# Reading the interface between a minibinder and a helix-turn-helix regulator

The target is a helix-turn-helix transcriptional regulator from Actinomycetes: MTSVDGVPGGEISPPVEGGRPATVHRLTLEQSIAQSARQMRLARGMTLAELAAKVGISRQMLSKIENAQTSSSLATIDALAKGLEVPVTSLFRAADNETQAVFVKAGQAPETIRRGSNLGHTYQLLGALTGRNSNLEPLLVTLTEDSQVFPLFQHTGTEFVYILEGVMEYQHQDRTYRLEAGDSILFDGEGVHGPANLIETPVRFLSVFAHQDKQLDSFNEPHPHTQTR

The starting design is an 81-residue minibinder: MSRAVRDAKELAEEILSGASERFRREARRFGRRDEDNDDMMMIWLLFLGYKYRFDLRRVARRLEERGYELAAELMRMVFRQ

Folding the sequences together gives this model.
Amino acid sequence: MTSVDGVPGGEISPPVEGGRPATVHRLTLEQSIAQSARQMRLARGMTLAELAAKVGISRQMLSKIENAQTSSSLATIDALAKGLEVPVTSLFRAADNETQAVFVKAGQAPETIRRGSNLGHTYQLLGALTGRNSNLEPLLVTLTEDSQVFPLFQHTGTEFVYILEGVMEYQHQDRTYRLEAGDSILFDGEGVHGPANLIETPVRFLSVFAHQDKQLDSFNEPHPHTQTR
Amino acid sequence: MSRAVRDAKELAEEILSGASERFRREARRFGRRDEDNDDMMMIWLLFLGYKYRFDLRRVARRLEERGYELAAELMRMVFRQ
């Protein structure tokens, strides 16, 4: 098996979108701000007049901005974001029209540190996207017979667990599930949860934590995975 | 070229010189479009900081020291994202 390049690039067809190859489209920064502002205004059901009034500019000026027909000042960018009730960074959304992918070859996932990692637990991060798409945390978890403590967790967000190897009992709230290879559980992380008993070791499973979406409504810190006892 | 544009370009170059090769490659791909506009240079820095999660606190401090208070505020907000 060749490296991460073991999938020859010449054998991979471009993605197809509506019967045509997809292409990367680059916008100027002004065009990106214009497109983002228009999209967010329309998604909120606002007219040009309504948003212009909230921003404190004429409808004509806002139209020019949304058509990338003028350069925006920093003060205008700030006022536009405030009028749309979004962070200023949301105005850059269209500028990042390139999608991301992170490839991690089997056996090369970096270990990460989580509370409880010193208790026979190994956590390996299987990839991370950047920016506003960084809301998923996919981990490969290995539990061995050296695991002596099974912390319970509680956090915001949703978690998906899929068993790759071994057998364990997994707790969510007042229920316990026997999970074997091929079994899965999807649950609300605000319910107290975690492995309760290892029946056949090693237990290896995929854990995907979906953090609460922060792009539209909050600068509040996320509630990351926490270990409780 | 105004002092603000020169300062913003100087700061951008300092950021790029200390950045990883991956970051520098991505910044070159994007390209800046309006280098004569003081606000556009600041908006470029905001965008690059957002897209590549670059630490803008040093840039914010230098901008504040030079009287660019709104720009400094926005740089700190983008970094805290």

The site is largely helical. Target residues L29, L74, I77 and F92 offer a hydrophobic surface, accompanied by polar residues such as E30, D78 and T89. The binder meets it mainly with helices 3 and 5. All structures and binding effects here are model predictions, not experimental findings.

Every edit is in the binder, and each mutant is compared with the parent sequence, meaning the best design so far.

## 1. L70I

Binder L70, in helix 5, rests against target L74, A75 and D78. The predicted binding outlook for L70I is negative.

The mutant has no reliable docked arrangement, so its contacts are unknown. Isoleucine matches leucine in size but branches nearer the backbone, which may spoil the fit.

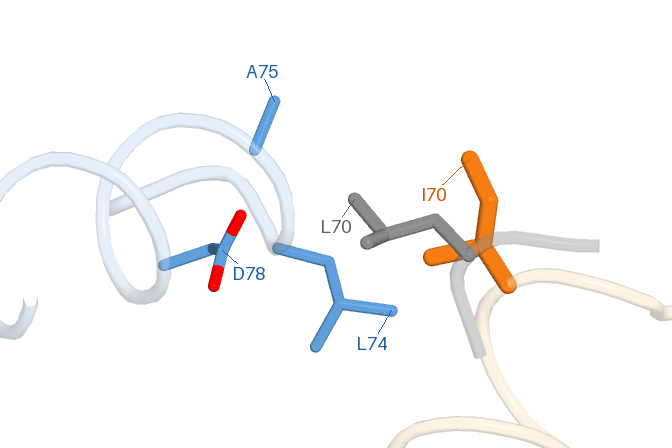
L70I laid onto the parent's pose, with the old side chain in gray, the new one in orange, and target L74, A75 and D78 in blue. Throughout, dashed lines are the polar contacts of just the one model drawn; a bond that most other predictions lack is treated as absent in the text.

## 2. F54R

Binder F54 lies in a loop and makes no consistent contact with the target. With F54R, the binder is predicted to hold the target far more loosely.

Its placement becomes uncertain, and direct contacts do not explain the loss. The phenylalanine may support the binder's own fold.

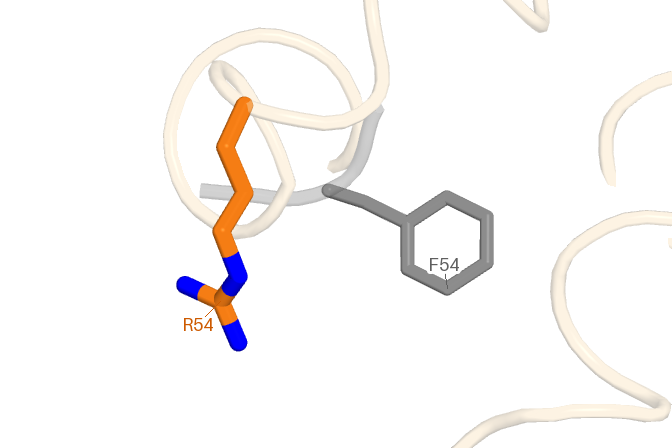
F54R laid onto the parent's pose, with no target residue close enough to draw.

## 3. R33S

Binder R33, in helix 2, has no lasting partner on the target. For R33S, the predicted outcome is essentially no change in affinity.

Serine finds no partner either, which probably explains the tolerance. The parent sequence keeps its arginine.

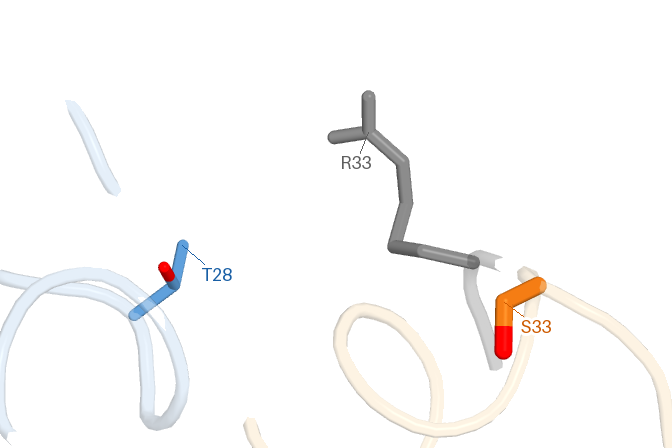
R33S, shown with target T28.

## 4. L46K

Binder L46, in helix 3, leans on target F92. Set against the parent sequence, the L46K mutant is expected to bind far more weakly.

No convincing complex emerges. Lysine would put a charge beside an aromatic ring, where it probably loses water without gaining an acidic partner.

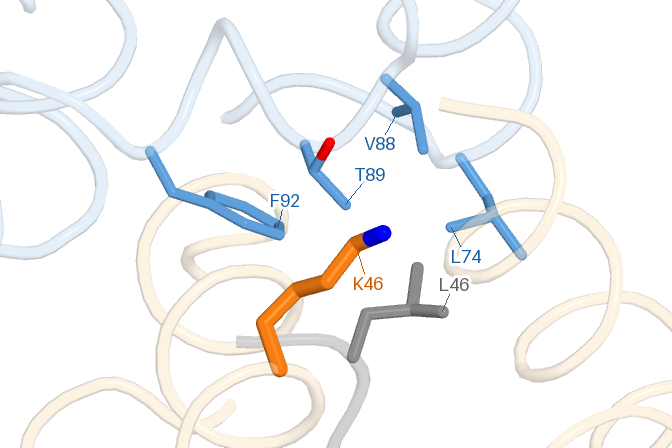
L46K laid onto the parent's pose, with target L74, V88, T89 and F92.

## 5. Q81V

Q81, the binder's last residue, touches target T89 and forms a hydrogen bond with it. The computed binding outlook for Q81V is strongly negative.

The mutant cannot be placed with confidence. Valine is shorter and its side chain cannot form hydrogen bonds, so glutamine's reach or polar tip may be what matters.

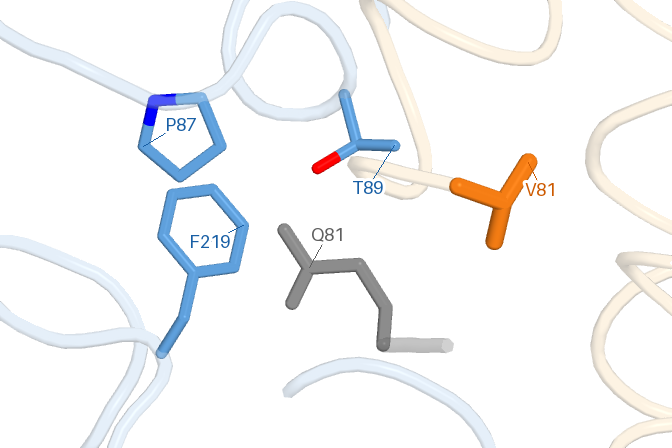
Q81V laid onto the parent's pose, with target P87, T89 and F219.

## 6. L46Y

This edit puts an aromatic ring at binder position 46, where leucine meets target F92. With L46Y, modelled binding is much looser.

The new contacts are uncertain, but tyrosine may be too bulky or too polar here. Taken with L46K, this suggests a space suited to a nonpolar side chain of moderate size.

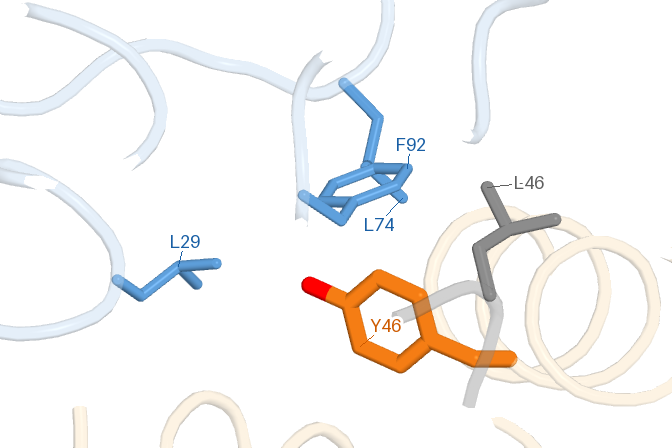
L46Y, shown with target L29, L74 and F92.

## 7. Y50F

Binder Y50, in helix 3, lies against target T89 and F92, and Y50F removes only its hydroxyl. The predicted outcome is a loss of affinity.

The mutant has no well-defined position on the target. The hydroxyl appears to matter, although the parent's contacts show no hydrogen bond that would explain why.

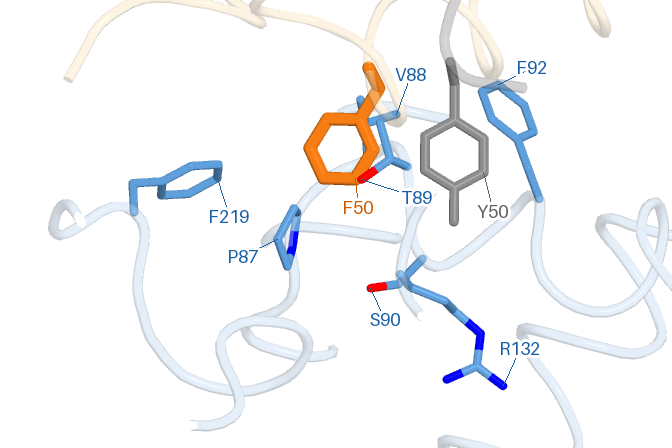
Y50F laid onto the parent's pose, with target residues including T89, F92 and R132.

## 8. Y50I

Here the same binder tyrosine, beside target T89 and F92, gives way to a branched aliphatic side chain. Compared with the parent sequence, Y50I is expected to bind more weakly.

Again the docking is unreliable. Both replacements are hydrophobic and both lack the hydroxyl, so hydrophobicity alone seems insufficient at this position.

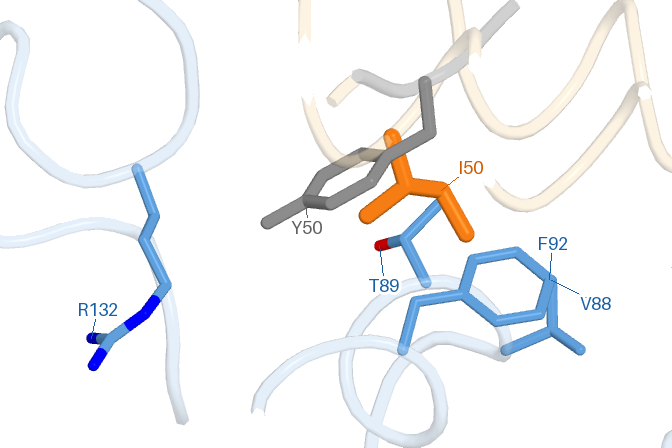
Y50I laid onto the parent's pose, with target V88, T89, F92 and R132.

## 9. F47L

Binder F47, in helix 3, spans target L29, F92 and A95. The modelled outlook for F47L is strongly negative.

No dependable bound structure results. Leucine remains nonpolar, but it probably cannot cover the surface that the broad, flat ring reaches.

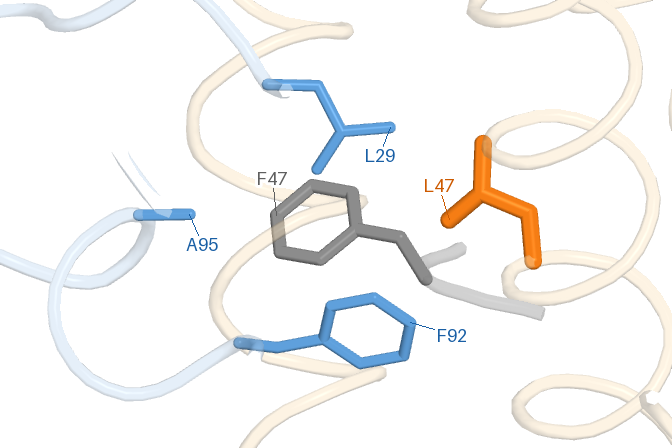
F47L laid onto the parent's pose, with target L29, F92 and A95.

## 10. M40R

Binder M40, in helix 3, sits against target L29 and E30. With M40R, the binder is predicted to hold the target about as well as the parent sequence does.

Arginine trades that packing for a salt bridge to target E30, and binder R29 no longer lies near the like charge of target R26. The electrostatic gains may simply offset the lost packing. Methionine stays.

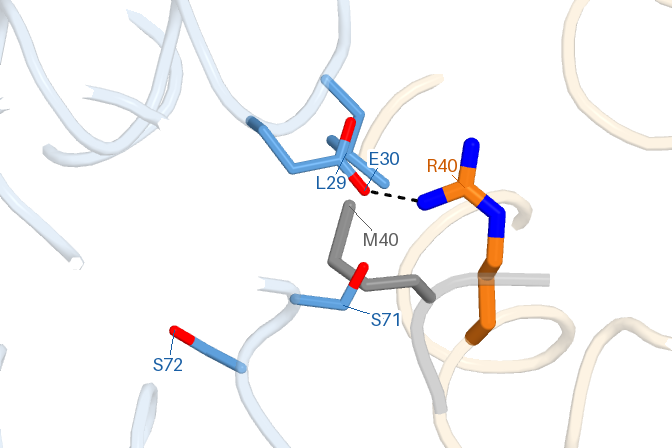
M40R, shown with target L29, E30, S71 and S72.

## 11. L70Y

This edit enlarges binder L70, the neighbour of target L74, A75 and D78. For L70Y, the computed outcome is a loss of affinity.

How the mutant would sit is unclear. Since both isoleucine and tyrosine fall short, this spot likely favors leucine's particular shape. The parent sequence is still the starting design.

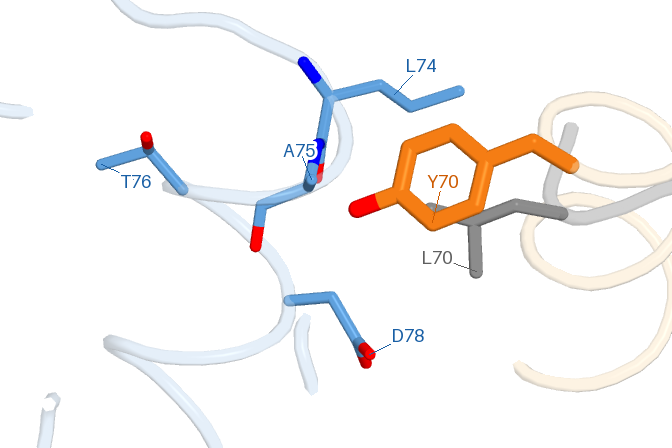
L70Y laid onto the parent's pose, with target L74, A75, T76 and D78.

## 12. M77E

Binder M77, in helix 5, has no persistent contact with the target. Relative to the parent sequence, the M77E mutant is expected to bind more tightly, and the edit is carried forward.

Glutamate only grazes target P87 and V88, so the contacts do not explain the gain. One possibility is that a charged residue suits this interface edge better than an exposed methionine.

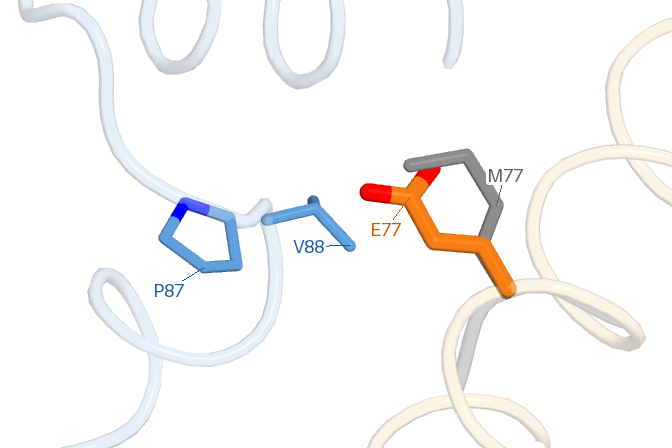
M77E, with the old binder laid onto the new pose beside target P87 and V88.

## 13. I43Q

In the new parent sequence, binder I43 of helix 3 nestles against target L74 and I77. The predicted binding outlook for I43Q is negative, so isoleucine stays.

Glutamine keeps those neighbours and adds a hydrogen bond to the backbone of target S72, while the binder shifts. Binder Y50 gains a backbone hydrogen bond with target R132, and binder Y52 meets target G131. Meanwhile, binder M40 leaves target E30, and binder R53 leaves target K214 and L216. Burying a polar amide among hydrophobic residues probably costs more than the new bonds repay.

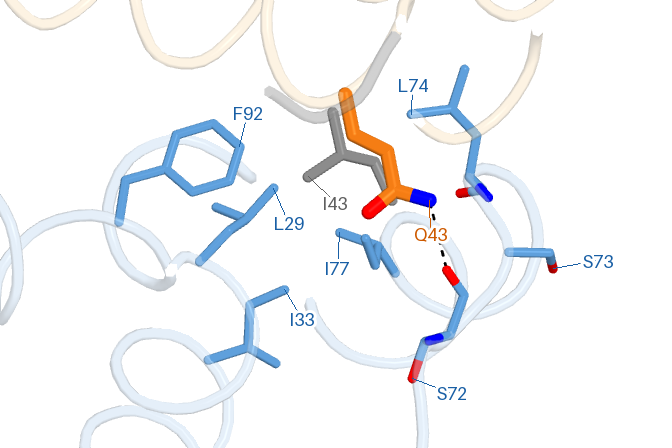
I43Q, shown with target residues including S72, L74, I77 and F92.

## 14. D34Y

Binder D34, in helix 2, does not engage the target consistently. With D34Y, modelled binding is far tighter, and the edit joins M77E in the parent sequence.

Tyrosine lies against target L29 and E30, forming hydrogen bonds with the L29 backbone and with E30. The binder shifts and more of helix 2 engages: binder F30 meets target R26 and L29, and binder R33 meets target T28. Binder R53 gives up target K214 and L216.

The gain plausibly comes from a side chain that both packs and hydrogen-bonds, together with the wider helix 2 contact. Removing a negative charge near target E30 may also help.

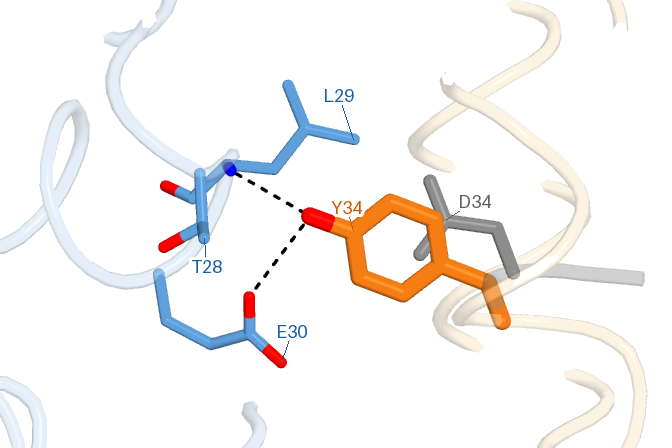
D34Y, with the old binder laid onto the new pose beside target T28, L29 and E30.

## 15. F23Q

Binder F23, in helix 2, rests on target E98 in the current parent sequence. For F23Q, the predicted outcome is a gain of affinity, and the edit is kept.

Glutamine only brushes target E98. Elsewhere, binder E26 gains a salt bridge with target R26, and binder E77 is no longer close to the like charge of target D78. A polar amide probably suits an acidic neighbour better than a phenyl ring does, although the benefit may be largely indirect.

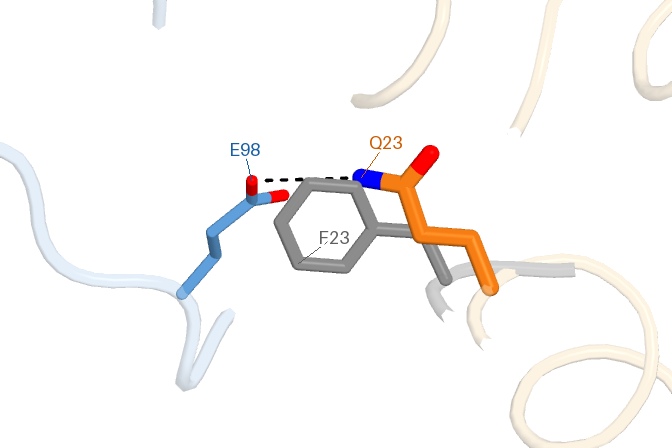
F23Q, shown with target E98.

## What this target wants from a binder

The best design overall carries M77E, D34Y and F23Q. It is predicted to bind far better than the start, with a confidently modelled interface.

Its sequence is: MSRAVRDAKELAEEILSGASERQRREARRFGRRYEDNDDMMMIWLLFLGYKYRFDLRRVARRLEERGYELAAELMREVFRQ

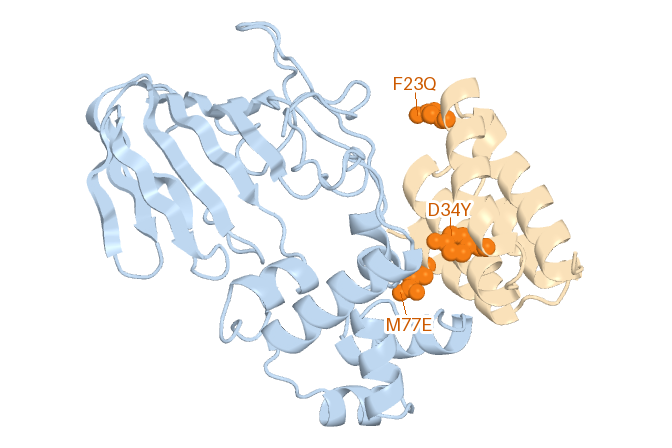
The whole final complex, with the target in pale blue, the binder in pale orange, and side chains that differ from the start as orange spheres.

The predictions favor a hydrophobic centre on binder helix 3, facing target L29, L74, I77 and F92. They prefer aliphatic side chains at binder I43 and L46, an aromatic ring at F47, and tyrosine with its hydroxyl at position 50. On helix 5, leucine is preferred at position 70, opposite target L74, A75 and D78.

Around this centre, they favor side chains capable of polar interactions. Binder Y34 gives the largest predicted gain, reaching target L29 and E30, while binder Q81 supplies a hydrogen bond to target T89. At the edges, binder Q23 and E77 are preferred to the hydrophobic residues they replace, and position 40 accepts either methionine or arginine.

The predictions argue against charged or polar groups at binder positions 43 and 46, smaller side chains at 47 and 50, a reshaped side chain at 70, and valine at 81. They also favor keeping binder F54, a reminder that a residue with no steady target contact is not necessarily free to change.